The target is a DUF7574 domain-containing protein from a marine sediment metagenome.

Target sequence: MAGNIYYSPEDFGLKVFAMAEKEPDYDFSMFVVWVDGEGMLFYAEDSGCSCPSPFEDIRHITQLLRIGDDRFGLESFYQTLSAWKEWNEGVSTDYLRRKVREHMEKRSG

Starting minibinder sequence: MSEAEAKRILRELKAAYREVKEEAKSARTKEERERALENMERRIEALERLIERVEASGSFSGPNLAFLRLMERVAARNYRRFKRKFAELGQ

A model of the two together, with the target as the first chain:
């Protein structure tokens, strides 16, 4: 059985590509982007009160969202990330956004 | 609907959800836990109804709809986790 997708992403054929995280206090909140061996990016967010392993409910790669090469896929990712940033007041997503933009630009040519 | 009106609605909903979440975190007795779960469920249902209305009418911008959808996802996920936690504590 595959392990936790955040702590053992290799079990899913993935590596953590970049992430943003609220400074842990009582609750955690994370936005994680993974990359597979073909350079495809996948993402999810998770949050909780103090105890559960992050992303414990994700058992299959199909439960992640994929950043598609088309405009819709990239716009959907940016809207999701912006909503997460707003939900988690004060957390910077600039690094994550830059990493993804640079990667997608390289893929398109 | 104006962007300012949409943002006010979203802030009010976030505040209302935060209150319900804090009630669940503080719940100790069986009665308190049942009440907290009912209140969480009620907030989730209200969010679902609002999402349906704004999708049908197109009254929220893309970013505001994305925020509303995130709020509903967070609320639903927390509800499942508290429900599981309370069931474990009751055994």
């Amino acid at each position: 059985m595959a392990g936790n997708i955040y702590y053992s992403p290799e079990d899913f054929g993935l590596k953590v590509f970049a992430m943003a995280e609220k400074e842990p206090d009582y609750d955690f909140s994370m936005f994680v982007v993974w990359v597979d061996g073909e350079g495809m990016l996948f993402y999810a967010e998770d949050s909780g009160c103090s105890c559960p392993s992050p992303f414990e409910d994700i058992r299959h790669i199909t439960q992640l969202l994929r950043i598609g090469d088309d405009r819709f896929g990239l716009e959907s990712f940016y809207q999701t990330l912006s909503a997460w940033k707003e939900w988690n007041e004060g957390v910077s997503t600039d690094y994550l956004r830059r990493k993804v933009r640079e990667h997608m630009e390289k893929r398109s040519g | 609907m104006s962007e300012a009106e949409a943002k006010r609605i979203l802030r009010e909903l976030k505040a209302a959800y935060r209150e319900v979440k804090e009630e669940a975190k503080s719940a100790r007795t069986k009665e308190e836990r049942e009440r907290a779960l009912e209140n969480m469920e009620r907030r989730i249902e209200a969010l679902e109804r609002l999402i349906e209305r704004v999708e049908a009418s197109g009254s929220f911008s893309g970013p505001n709809l994305a925020f509303l959808r995130l709020m509903e996802r967070v609320a639903a996920r927390n509800y499942r986790r508290f429900k599981r936690k309370f069931a474990e504590l009751g055994q």

All structures and effects described here were predicted, and none rests on a binding measurement.

## Variant 1: E72Y

The swap E72Y was predicted to improve binding relative to the starting design. Neither glutamate nor tyrosine at this position in the binder's third helix made steady contact with the target, so the contacts did not explain the gain. This variant became the running best.

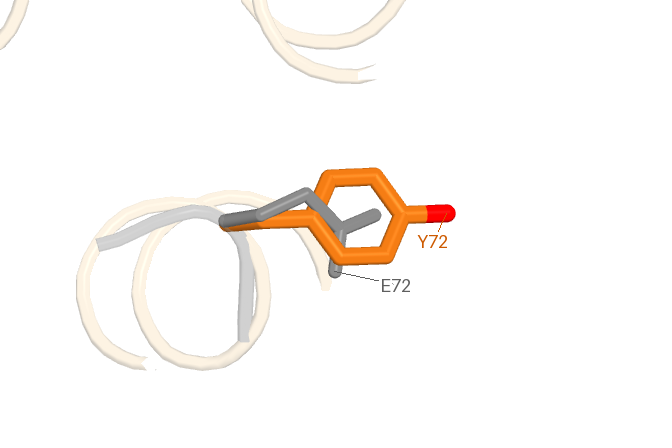
E72Y is shown with no target residue near enough to draw, in a scheme of gray for old side chains, orange for new ones and blue for the target. In every panel, a dashed line is a polar contact in that particular model; some don't hold up in repeat predictions, and the text doesn't count them.

## Variant 2: K21E, A66L, F67L, R77K

Following K21E, A66L, F67L and R77K, the modelled complex was less stable. In the binder's first helix, K21E replaced a salt bridge to target D27 with a like-charge pairing. In the third, R77 had engaged target E45, D46 and S47, whereas lysine kept only the D46 salt bridge. Both leucines preserved their predecessors' contacts. The polar losses probably outweighed new bonds from binder K14 and R18, and the swaps were discarded.

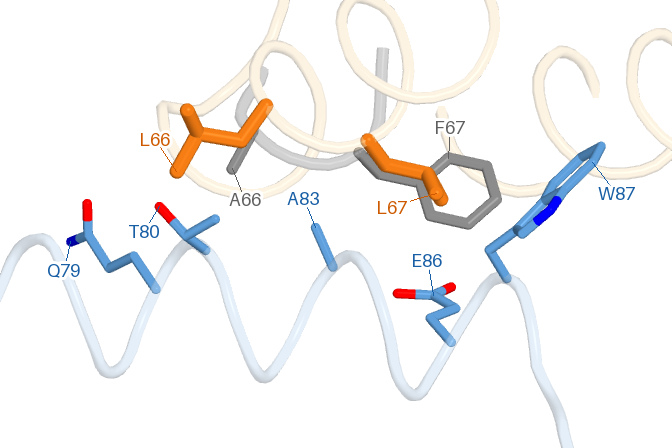
F67L and A66L are shown with target Q79, T80, A83, E86 and W87.

## Variant 3: K7Y

In the K7Y variant, predicted recognition of the target was far poorer. The first-helix lysine had formed a salt bridge with target E86, which the uncharged tyrosine only grazed. Binder K14 gained bonds to target E86 and E89, but these apparently could not replace the lost charge pair. K7 was retained.

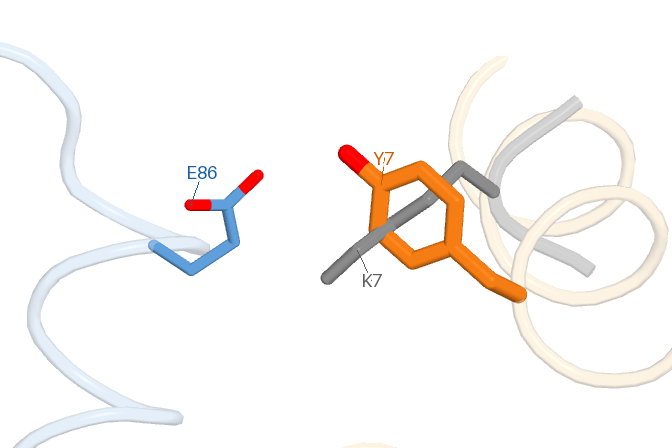
K7Y is shown with target E86.

## Variant 4: K7N, Y17E, M71D, R84H

Together, K7N, Y17E, M71D and R84H greatly weakened predicted binding, and the binder could not be placed reliably. Binder Y17 and M71 had rested against target W87, whose large indole ring is a poor partner for carboxylates. K7 had paired with target E86, and R84 with E56 and D57. Any of these losses could have contributed, and no swap was kept.

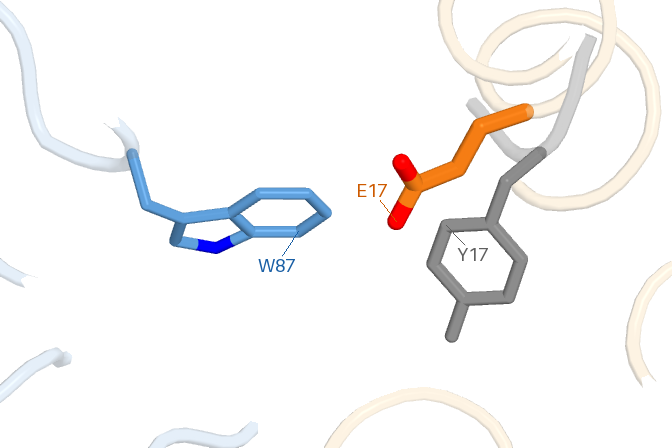
Y17E is shown with target W87, with the variant overlaid on the earlier design's pose.

## Variant 5: F67L, Y72R, V74L, R77K

With F67L, Y72R, V74L and R77K, the complex was computed to be less stable. The binder's new leucines maintained contact with target W87, and position 72 remained out of contact. K77 again reached target D46 but not E45 or S47. Its recurrence suggested that lysine could not match arginine's broad guanidinium group here, although neither variant isolated that swap. The running best stood.

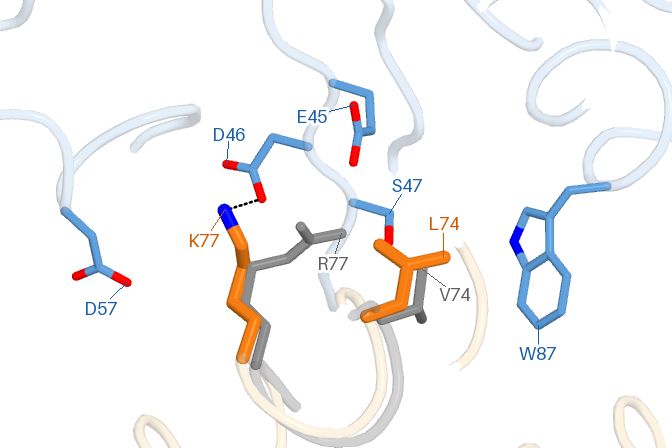
R77K and V74L are shown with target E45, D46, S47, D57 and W87.

## Variant 6: E19R, V74I

In the variant carrying E19R and V74I, predicted recognition was better. Binder position 74, in the third helix, lay against target W87 before and after, and isoleucine's extra carbon may have filled the space more fully. Position 19 made no steady contact, though a more positive binder might suit this acidic target. Both swaps entered the running best.

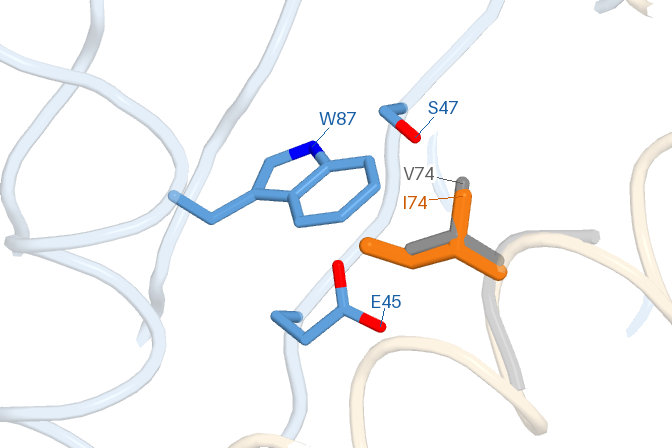
V74I is shown with target E45, S47 and W87.

## Variant 7: Y17W, R73D, I74V, R80I

Predicted binding fell sharply with Y17W, R73D, I74V and R80I, and no dependable binding arrangement emerged. Binder R73 had formed a salt bridge with target E45, so aspartate probably introduced repulsion. Positions 17 and 74 had both touched target W87, while R80 had no steady partner. The effects could not be separated, and all were dropped.

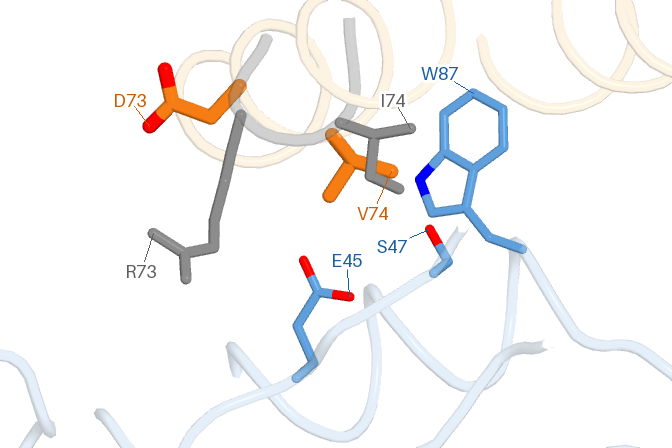
I74V and R73D are shown with target E45, S47 and W87.

## Variant 8: K21S, L70Q, R73E, R77D

Following K21S, L70Q, R73E and R77D, the predicted complex was much less stable and its geometry uncertain. Binder arginines that had served the target's E45 and D46 became acids themselves. L70, nestled among target E45, A83, W84 and W87, became polar, and serine gave up the charge that had paired with target D27. Repulsion and lost hydrophobic packing were both plausible causes. The running best was unchanged.

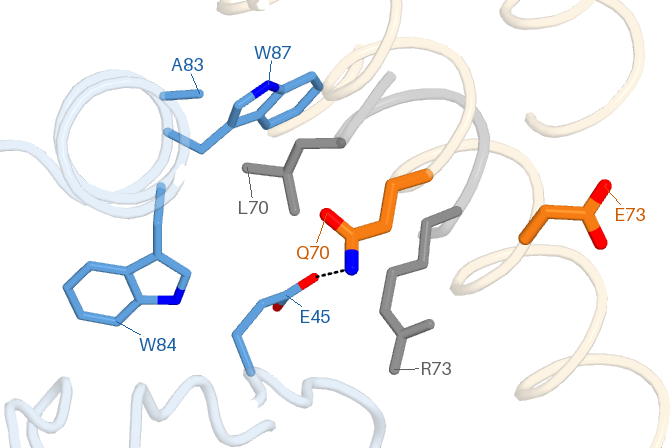
L70Q and R73E are shown with target E45, A83, W84 and W87.

## Variant 9: V20L, K21M, G62T, F67L

In the V20L, K21M, G62T and F67L variant, modelled recognition improved. Binder M21 traded the salt bridge with target D27 for nonpolar contact with C49. L67 covered target A83, E86 and W87 as phenylalanine had, position 62 still only brushed Q79, and position 20 stayed out of contact.

Around target S47, binder I74 gained packing and N78 a backbone hydrogen bond, while R77 and R81 lost their hydrogen bonds to this strand. The new packing may have helped, but no single swap could be credited. This variant became the running best.

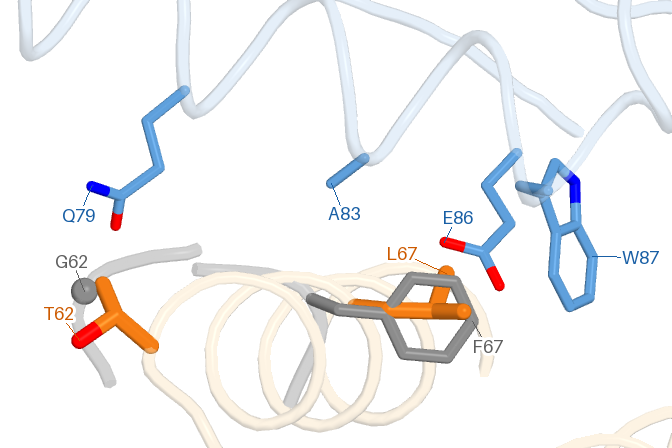
F67L and G62T are shown with target Q79, A83, E86 and W87.

## Variant 10: K7R, E55R

The swaps K7R and E55R left predicted binding about the same. Arginine preserved the salt bridge to target E86, suggesting that either positive side chain could serve. Position 55, in the binder's second helix, made no steady contact in either form. Neither swap was adopted.

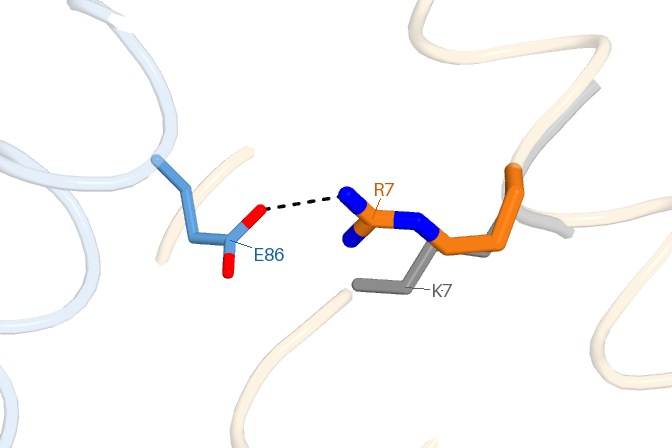
K7R is shown with target E86.

## Variant 11: K14N, L67R

After K14N and L67R, computed stability dropped steeply, leaving no trustworthy placement. Binder K14 had lain along target W87, hydrogen-bonded to its backbone and formed a salt bridge with E89. Asparagine lacked both the reach and the charge for that role. L67R also put a charge into the packing around target A83 and W87. Both were rejected.

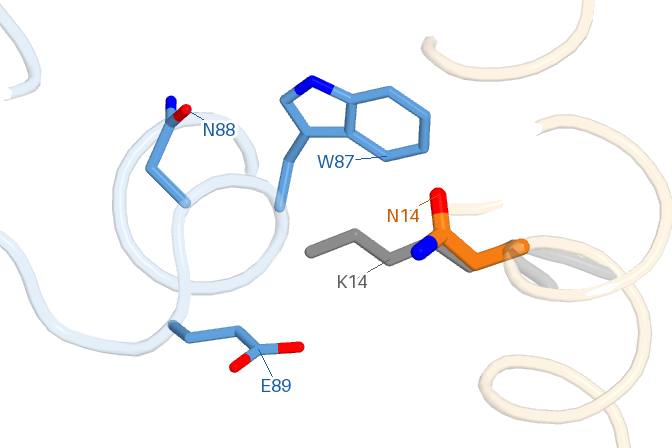
K14N is shown with target W87, N88 and E89, with the variant superposed on the earlier design's pose.

## Variant 12: K14F, R77Y

In the variant with K14F and R77Y, predicted recognition was much poorer, and the binder's position was unresolved. Aromatic rings could offer packing but could not reproduce the salt bridges from K14 to target E89 or from R77 to target E45 and D46. Removing both charges was the likely problem, and the running best stood.

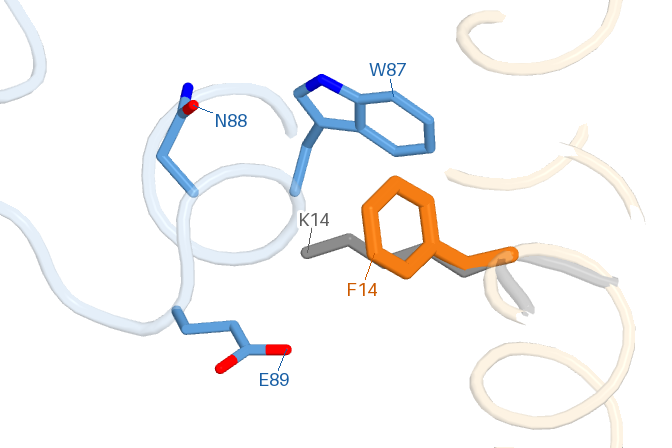
K14F is shown with target W87, N88 and E89, with the variant laid over the earlier design's pose.

## Variant 13: L70F

On its own, L70F greatly weakened predicted binding. Phenylalanine touched the same target residues as leucine: E45, A83, W84 and W87. However, binder L67 lost contact with W87, and K14 lost its salt bridge to E89. The larger, rigid ring probably fitted poorly and displaced neighbouring contacts. L70 was retained.

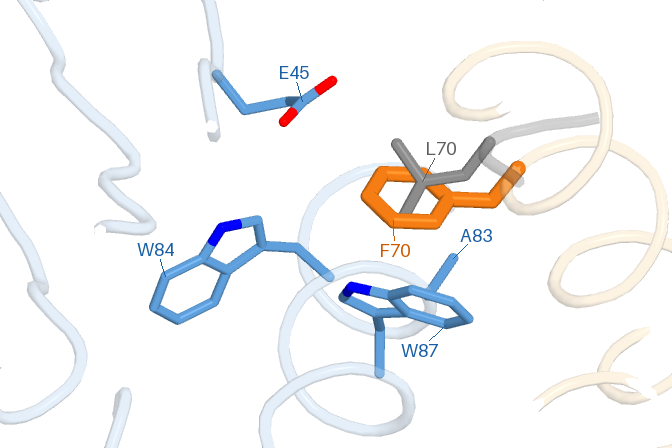
L70F is shown with target E45, A83, W84 and W87.

## Variant 14: K14L, Y17K, L67V, N78Q

Following K14L, Y17K, L67V and N78Q, the modelled complex was far less stable, with no reliable docking position. Binder residues 14, 17 and 67 had all bordered target W87, and the swaps removed a charge, replaced a ring and shortened a side chain, respectively. N78Q lengthened the residue bonded to the target's S47 backbone. Disruption around W87 seemed likely, and nothing was carried forward.

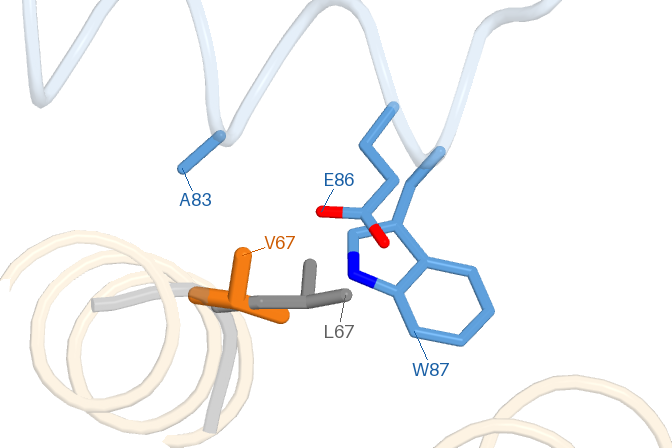
L67V is shown with target A83, E86 and W87.

## Variant 15: L70W, I74E

In the L70W and I74E variant, computed recognition was far worse, and the binding geometry could not be trusted. Tryptophan added bulk where even phenylalanine had seemed too large. Glutamate replaced the binder's nonpolar contact with target S47 and W87, bringing negative charge near target E45. Either could have been damaging, and both were discarded.

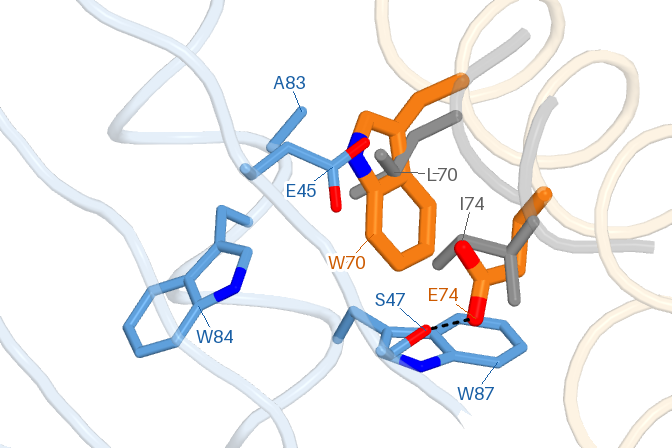
L70W and I74E are shown with target E45, S47, A83, W84 and W87.

## Variant 16: I74V

The single swap I74V weakened predicted binding. Isoleucine had sat firmly against target S47 and W87, whereas valine only skimmed these residues and E45. Binder R77 and R81 recovered hydrogen bonds to S47 without rescuing the result. This supported the inference that isoleucine's fuller packing had helped in variant 6, and I74 stayed.

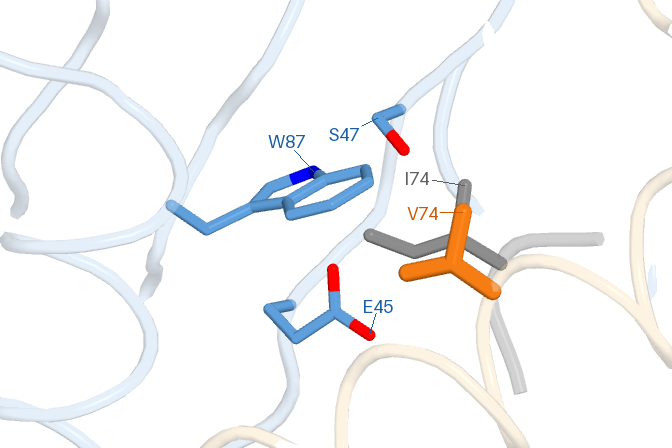
I74V is shown with target E45, S47 and W87.

## Variant 17: K7R, S26N

With K7R and S26N, the predicted complex was about equally stable. Arginine again paired with target E86, and this time also lay against it, without evident benefit. Position 26 in the binder's first helix had no steady target contact before or after. The running best was kept.

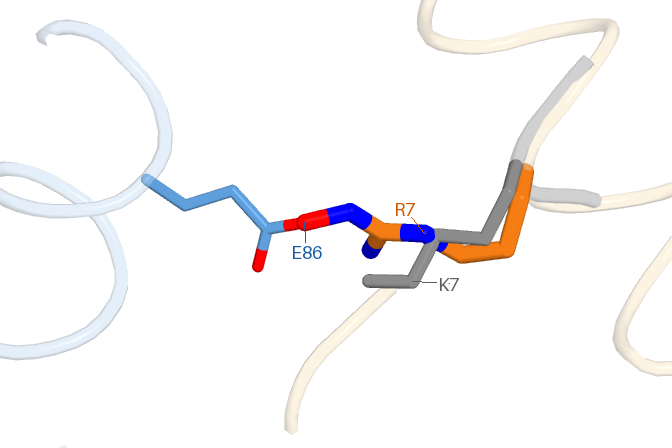
K7R is shown with target E86.

## Variant 18: Y17W, K85R

In the Y17W and K85R variant, predicted recognition was poorer. Binder W17 failed to keep tyrosine's contact with target W87, and nearby M21 lost contact with C49. R85 also lost lysine's marginal contact with target S50. The larger ring may have disturbed the first helix's fit, though its effect was not isolated. Neither swap was kept.

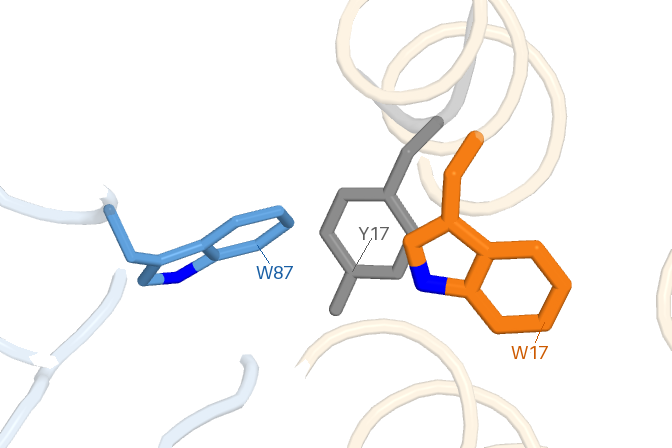
Y17W is shown with target W87.

## The final design and the target's preferences

The best design overall was variant 9, which carried E19R, V20L, K21M, G62T, F67L, E72Y and V74I. It was predicted to bind far better than the starting design, with a confidently modelled interface.

Final sequence: MSEAEAKRILRELKAAYRRLMEEAKSARTKEERERALENMERRIEALERLIERVEASGSFSTPNLALLRLMYRIAARNYRRFKRKFAELGQ

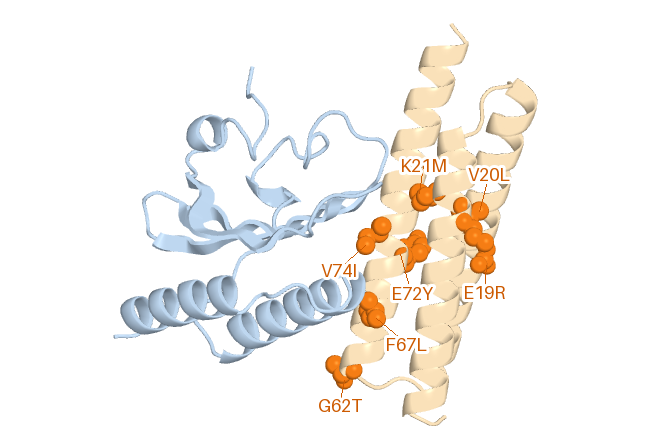
The whole final complex is shown with the target in pale blue, the binder in pale orange and side chains that differ from the start as orange spheres.

The predictions favored a closely fitted, largely hydrophobic collar around target W87, formed by binder Y17, L67, L70, M71, I74 and the stem of K14. Single swaps gave the clearest evidence on size, with leucine preferred to phenylalanine at 70 and isoleucine to valine at 74. Position 67 accommodated leucine or phenylalanine. Further packing came from binder M21, K25 and F82 against target C49 and from A66 against Q79, while N78 bonded to the S47 backbone.

Around this core, the predictions favored positive side chains facing the target's acids: lysine or arginine at binder position 7 for E86, K14 for E89, R77 for E45 and D46, R81 for D46 and D57, and R84 for E56 and D57. The salt bridge to target D27, in contrast, was dispensable in the variant carrying M21.

They disfavored extra bulk at binder position 70 and loss of the charge at 7. With less certainty, because the swaps came in groups, they also disfavored replacing K14, Y17 or R77, introducing new charges into the W87 collar, and placing acids opposite the target's E45 and D46.